The target, a type II toxin-antitoxin system MqsA family antitoxin from Bacillota, poses a mixed chemical problem. Its site combines a strand edge, whose backbone offers hydrogen bonds, with greasy and aromatic side chains set among charged ones. An 83-residue minibinder has to accommodate all three.

Target sequence: MRCLLCKSAMENKCTNYIADLGNRIIVIHNVPTQVCSQCGEKSYSFDVSVRIQKLINQVKDIISGIAELSYSEVS

Starting binder: DEDEEDFAFKAKISKKKGSTKTFYIQRHGGKLWLSEKLIKSNPEVIKLAIKILESLAKKNKKKKKILKEMIKFLKKFLKFLLQ

In silico complex, binder last:
Amino acid sequence: MRCLLCKSAMENKCTNYIADLGNRIIVIHNVPTQVCSQCGEKSYSFDVSVRIQKLINQVKDIISGIAELSYSEVS
Amino acid sequence: DEDEEDFAFKAKISKKKGSTKTFYIQRHGGKLWLSEKLIKSNPEVIKLAIKILESLAKKNKKKKKILKEMIKFLKKFLKFLLQ
Repeated sequence: MRCLLCKSAMENKCTNYIADLGNRIIVIHNVPTQVCSQCGEKSYSFDVSVRIQKLINQVKDIISGIAELSYSEVS
Repeated sequence: DEDEEDFAFKAKISKKKGSTKTFYIQRHGGKLWLSEKLIKSNPEVIKLAIKILESLAKKNKKKKKILKEMIKFLKKFLKFLLQ
């Protein structure tokens, strides 16, 4: 897959996804991510995108401060 | 259905105060891919992307099926975003 911003190759990597909700921060580790090898632009499959949002929804009303989750361990 | 025809939609959206953001949705390898900027955007940006894609689907008969698929997935994502 090519980056739509710079046309360089995208690479499959596991990355940390950080959601800053203002009064709380949620970090999801080991997220399957396509990362542009040149500009660092990130892309996620639809299934991964939905799971990220589901994980955020599960903890955002329970925690205060910073929460750290693993993408794979919550399922 | 491994179909599939690759297709990419990219748009620039200007924000207040002269800020411009580029987001994309790409169909590749039988999967739909969303840029990080899109999934981190507020619901109003997602709604705007849906409206743009709906307008394109009416105008582009060759890509109508793929555009409708993208719209369906964005509407589903928006539903989770609003929870």

All structures and binding outcomes here are computed, not measured. Replacements are always in the binder, and each mutant is compared with the parent sequence, the best design so far.

## Mutant 1

Problem: Is E36L worth keeping for binding?

Solution: No, predicted binding declines. In binder helix 1, leucine keeps the backbone hydrogen bond to target K42 and adds packing on Y17, but cannot hydrogen-bond to Y44 as glutamate does. That polar link probably outweighs the extra packing.

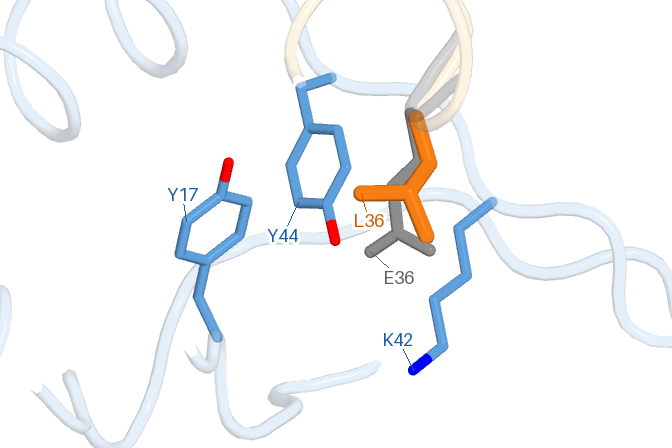
E36L beside target Y17, K42 and Y44, with the old side chain gray, the new one orange and target residues blue. Throughout, dashed lines are the polar contacts of just the one model drawn; some don't hold up in repeat predictions, and the text doesn't count them.

## Mutant 2

Problem: Is A8V/T22Y/F77W/F80K a better binder than the parent sequence?

Solution: No, it is predicted to be far poorer, and no reliable complex emerges. In the parent, binder A8 and T22 touch target L4 and L5, while F77 and F80 lie against the target helix. Added bulk or a charge near target V50 could be responsible.

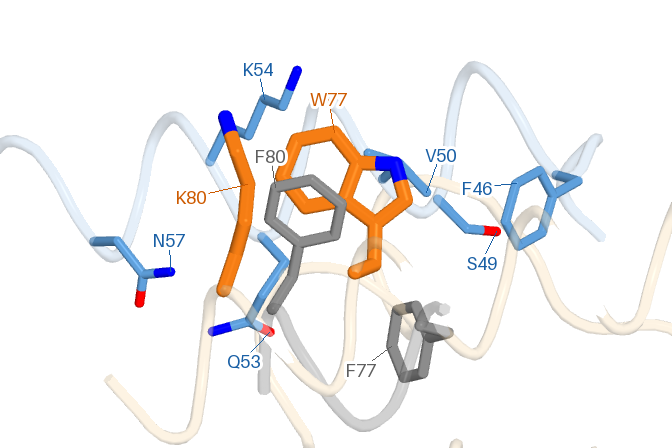
F80K and F77W, overlaid on the parent pose, near target S49, V50, Q53 and K54.

## Mutant 3

Problem: Does A8S/F73I/F80Y/L81N bind better or worse?

Solution: Worse, by prediction. Binder positions 8, 73 and 81 keep their contacts. In helix 3, however, Y80 retains only target K54, losing V50, Q53 and the backbone bond to N57. Its hydroxyl may fit poorly, though no replacement is isolated.

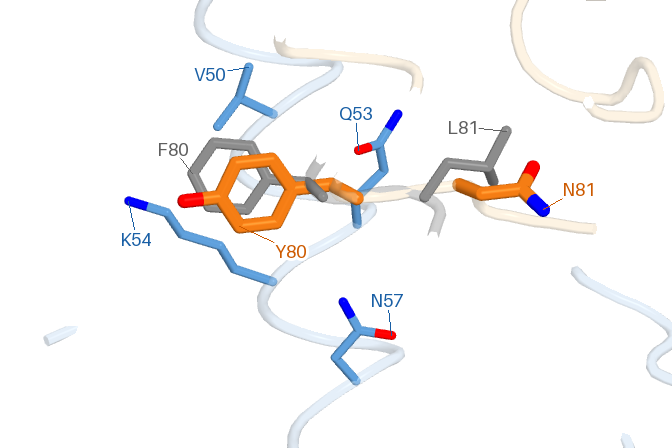
F80Y and L81N near target V50, Q53, K54 and N57.

## Mutant 4

Problem: Would K10R/E36R/K40G/F77L be worth adopting?

Solution: No, predicted binding declines sharply, leaving the pose uncertain. The parent's K10, E36 and K40 hydrogen-bond to target L4, Y44 and I18, and its F77 touches S49. Arginine beside target K42 may be repelled, and glycine may loosen helix 1.

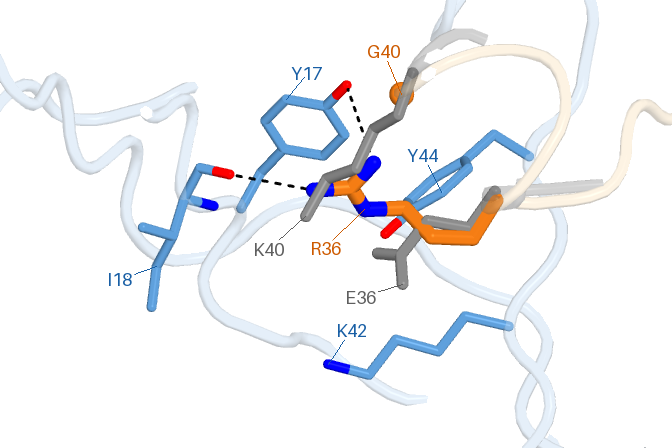
E36R and K40G near target Y17, I18, K42 and Y44.

## Mutant 5

Problem: Does K40L improve on the parent sequence?

Solution: No, it is a poorer binder in the model. Leucine in helix 1 still rests on target Y17 but lacks the amine that bonds to the I18 backbone, the likely cost.

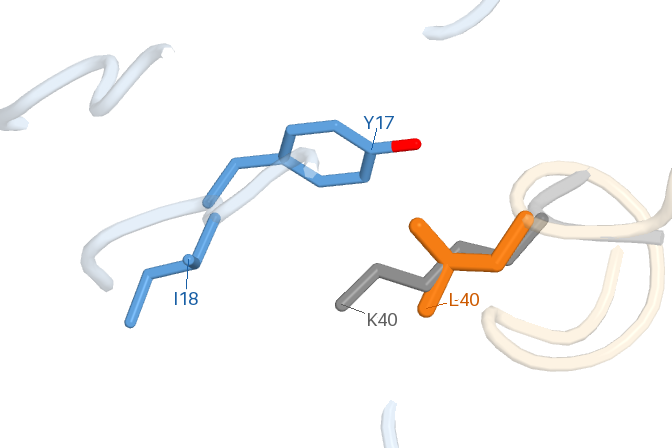
K40L beside target Y17 and I18.

## Mutant 6

Problem: Which way does E36T/F73L/L81Q/Q83S move binding?

Solution: Predicted binding drops steeply. Binder L73 stays on target F46, Q81 packs against Q53, and S83 adds a bond to N57. But T36 trades the Y44 hydrogen bond for one to the K42 backbone, and binder Y24 and L34 lose target S43. Weakened contact along this strand may outweigh the gains.

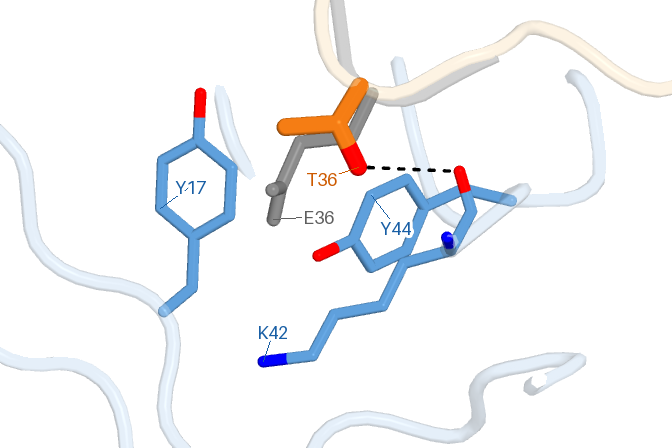
E36T beside target Y17, K42 and Y44.

## Mutant 7

Problem: Is F80I worth keeping?

Solution: Yes, predicted binding improves, and this becomes the parent sequence. Isoleucine preserves the packing on target V50, Q53 and K54 and the backbone bond to N57, while binder L34 now reaches F46. The smaller branched side chain may let the helices settle together.

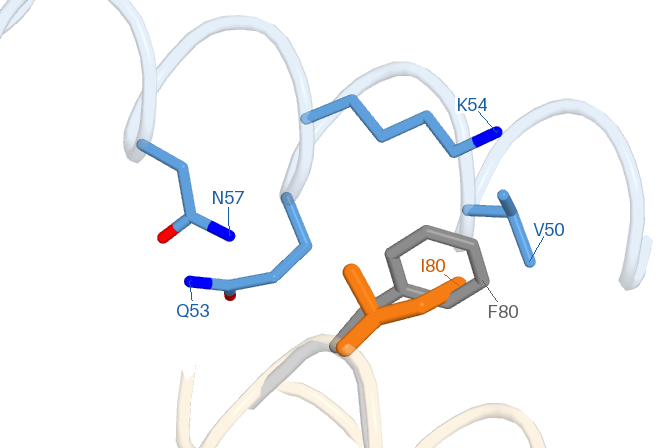
F80I against target V50, Q53, K54 and N57.

## Mutant 8

Problem: Is Y24W/L34K/E36K/K76M a better binder?

Solution: No, it is predicted to be far poorer, with no dependable pose. The parent's Y24 covers target L4, E41 and S43, and its L34 and K76 touch F46. Lysine at 34 would put charge beside that ring, and at 36 would face target K42; either might disrupt docking.

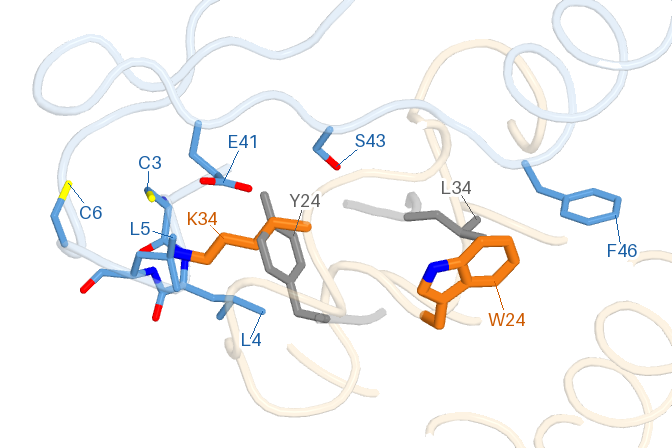
L34K and Y24W, overlaid on the parent pose, near target L4, E41, S43 and F46.

## Mutant 9

Problem: Does L34S bind better or worse?

Solution: Much worse, by prediction. Serine in strand 3 still pairs with the target Y44 backbone and touches F46. Despite gains elsewhere, binder I39, K76 and I80 lose target Y17, F46 and V50, respectively. A small polar residue probably leaves this hydrophobic junction underfilled.

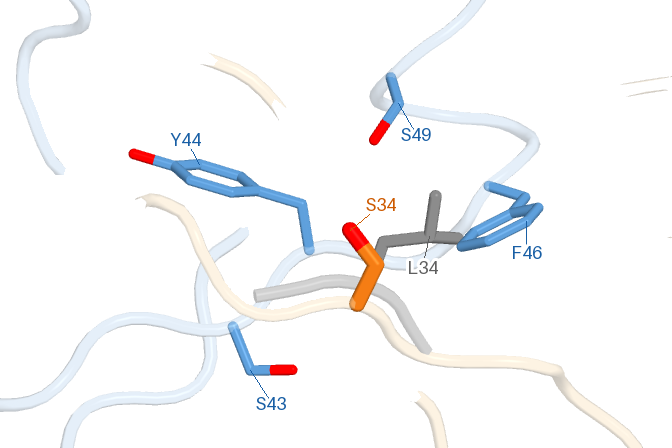
L34S near target S43, Y44, F46 and S49.

## Mutant 10

Problem: Would H28F/K31P/F73Y/F77W be worth adopting?

Solution: No, modelled binding declines. Binder F28 and Y73 keep target M1 and F46, and W77 adds Q53, but I80 loses K54 and P31 gives up a glancing contact with S45. Proline may strain strand 3, or the larger rings may crowd helix 3.

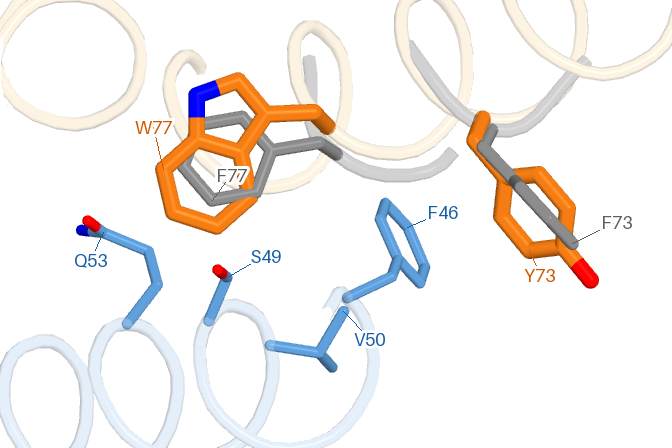
F77W and F73Y near target F46, S49, V50 and Q53.

## Mutant 11

Problem: Does L34F/F73N improve on the parent sequence?

Solution: Yes, it is the better binder by prediction and becomes the parent. Both positions still touch target F46, and 34 still pairs with Y44. These unchanged contacts explain neither the gain nor which replacement supplies it.

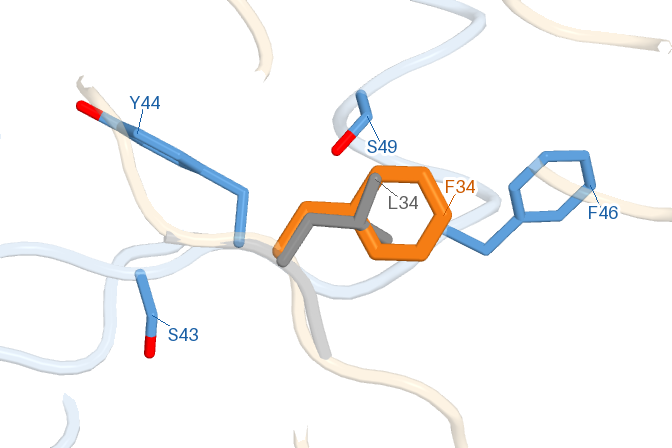
L34F near target S43, Y44, F46 and S49.

## Mutant 12

Problem: Which way does L32A/F34L/K37Y/K76R move binding?

Solution: Predicted binding drops. Strand 3 stays paired, but binder L34 swaps packing on target F46 for a backbone bond to S43. Y37 forfeits the salt bridge to target E41, and R76 brings positive charge near target K54. Both electrostatic changes plausibly hurt.

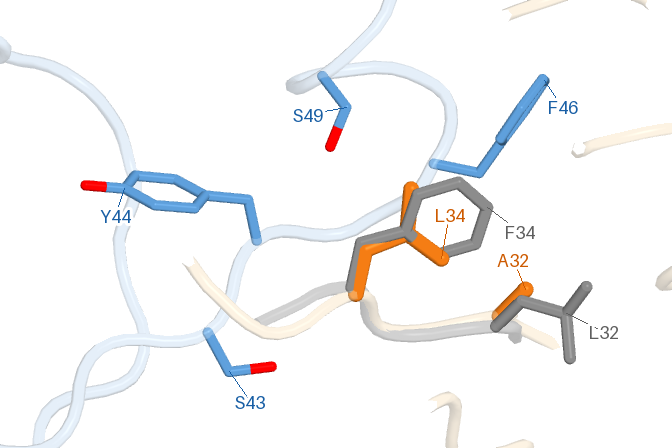
F34L and L32A near target S43, Y44, F46 and S49.

## Mutant 13

Problem: Is F9L/I13V/L32V/W33Y worth keeping?

Solution: Yes, predicted binding improves, making this the parent sequence. Binder positions 9 and 13, in strand 1, make no lasting target contact. V32 keeps its backbone bond to target F46, and Y33 covers M1, Q34, Y44 and S45 as tryptophan does. Binder F34 gains target S49, so the smaller residues may collectively seat the sheet better.

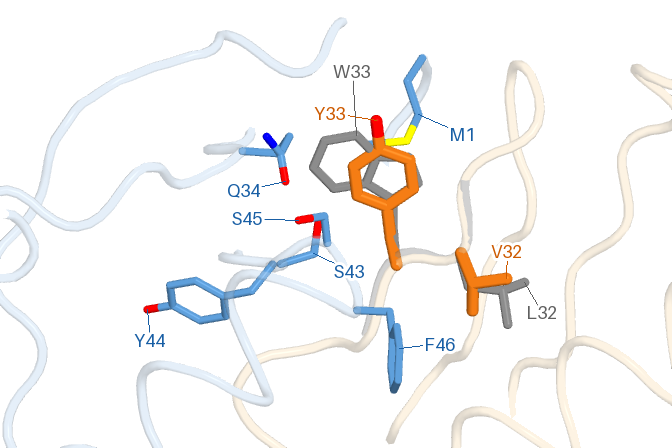
W33Y and L32V near target M1, Q34, Y44, S45 and F46.

## Mutant 14

Problem: Is F34L alone a better binder?

Solution: No, the two are predicted to be on par, so the parent stays. Leucine loses target F46 and S49 but keeps the Y44 backbone pairing. Hydrophobic bulk apparently suffices here without a ring.

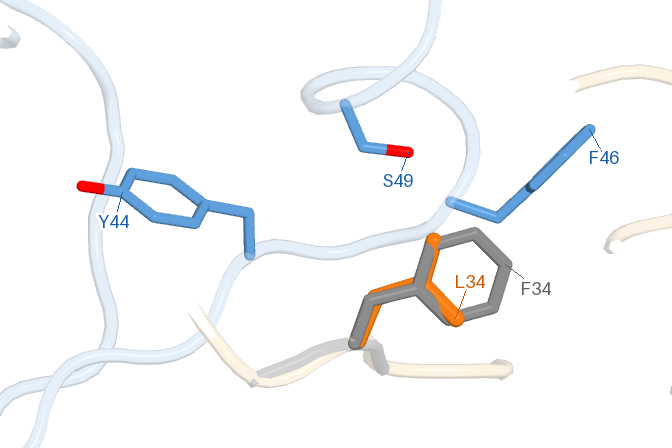
F34L beside target Y44, F46 and S49.

## Mutant 15

Problem: Does L81K bind better or worse?

Solution: Neither; predicted binding is about the same, and L81 stays. Near the end of helix 3, either residue leans on target Q53, presumably with room for lysine's charge to reach water.

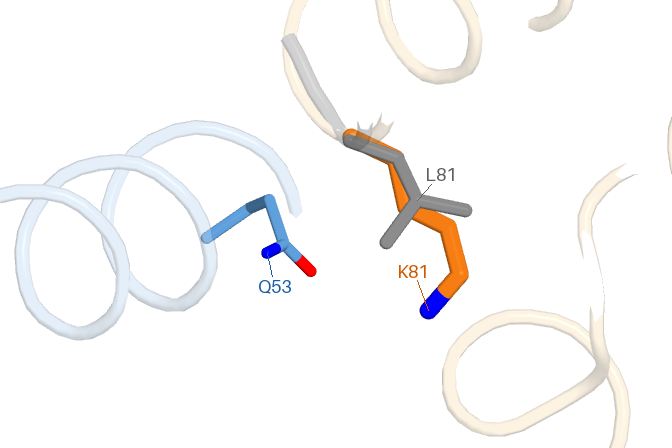
L81K beside target Q53.

## Mutant 16

Problem: Would Q26E be worth adopting?

Solution: No, predicted binding declines sharply, and no trustworthy pose remains. Glutamine in strand 2 lies against target M1 and L4. Glutamate has nearly the same shape, so placing charge against these greasy residues is the likely penalty.

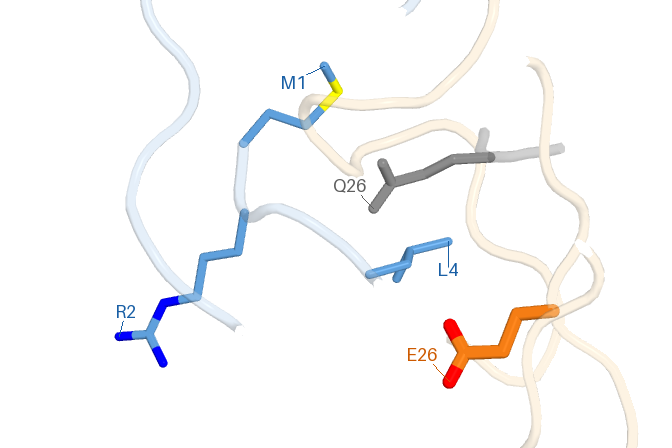
Q26E, overlaid on the parent pose, near target M1, R2 and L4.

## Mutant 17

Problem: Does V32A/S35G/I39S/N73L improve on the parent sequence?

Solution: No, it is a poorer binder in the model. Positions 32, 35 and 73 keep their contacts, while S39 in helix 1 exchanges packing on target Y17 for a bond to S49. Binder K10, F34 and K37 lose their links to target L4, S49 and E41, suggesting a general loosening.

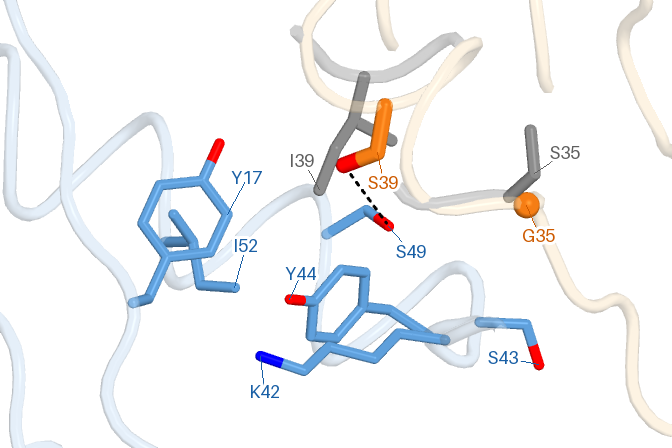
I39S and S35G near target Y17, K42, S43, Y44 and S49.

## Mutant 18

Problem: Which way does I39V/L81K move binding?

Solution: Neither way, by prediction, so the parent stays. The shorter V39 holds target Y17 but loses Y44. Binder K81 hydrogen-bonds to target Q53 and F77 gains V50, perhaps compensating.

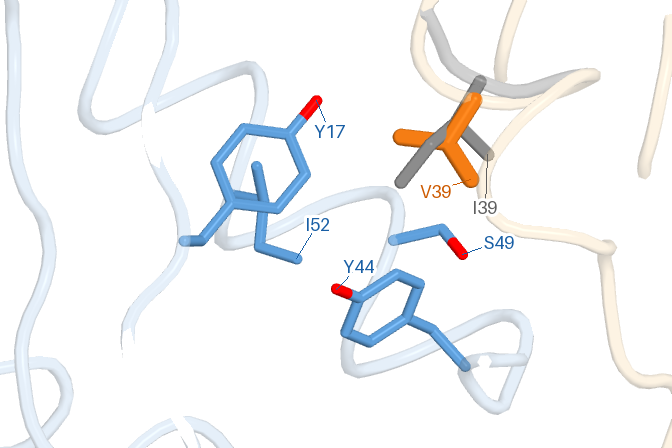
I39V near target Y17, Y44, S49 and I52.

## Mutant 19

Problem: Is A8P/Y24L/I39V/L81K worth keeping?

Solution: Not especially; predicted binding barely changes. V39 and K81 behave as before, and P8 still touches target L4. Binder L24 keeps L4 and trades target E41 and S43 for L5, suggesting that an aliphatic residue can serve on this leucine patch.

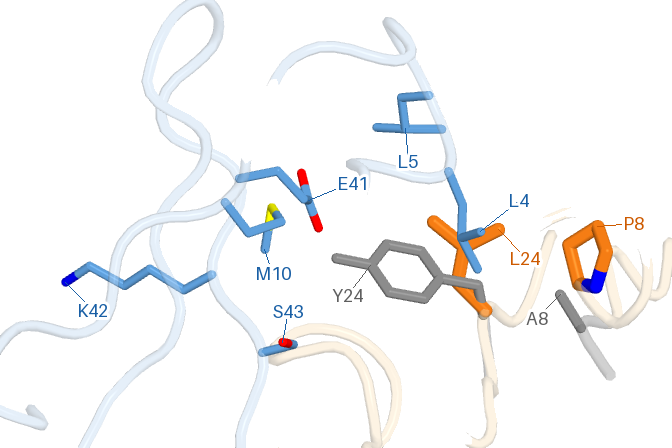
Y24L and A8P near target L4, L5, E41 and S43.

## What this target wants

The best design is mutant 13, which carries F9L/I13V/L32V/W33Y/L34F/F73N/F80I. It has a confidently modelled interface and is predicted to bind far better than the start.

Final binder: DEDEEDFALKAKVSKKKGSTKTFYIQRHGGKVYFSEKLIKSNPEVIKLAIKILESLAKKNKKKKKILKEMIKNLKKFLKILLQ

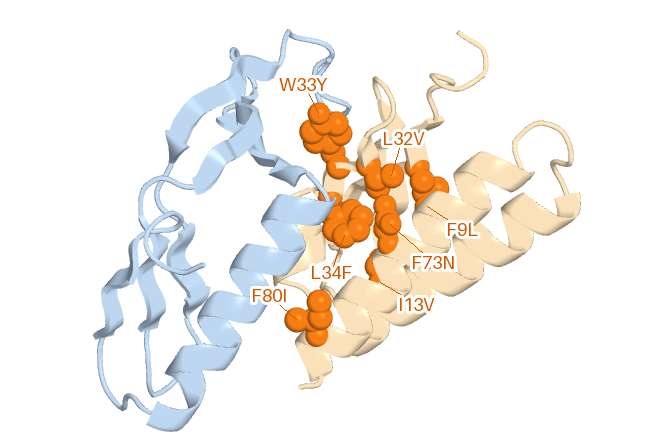
The final complex, with the target pale blue, the binder pale orange and side chains that differ from the start as orange spheres.

The predictions favor backbone pairing from binder positions 32, 34 and 36 to target F46, Y44 and K42. Along this stretch, the best design has an aromatic residue at 33, and 34 takes phenylalanine or leucine but not serine. Against the target helix, isoleucine at 80 is preferred to phenylalanine, while 81 accepts leucine or lysine.

They also favor keeping binder helix 1's polar links: E36 to target Y44, K40 to the I18 backbone and, less certainly, K37 to E41. Binder position 39 appears to suit a branched hydrophobic residue against target Y17. Near target M1 and L4, neutral Q26 is strongly preferred to glutamate. Avoid placing charge against greasy patches or trading these hydrogen bonds for extra nonpolar contact.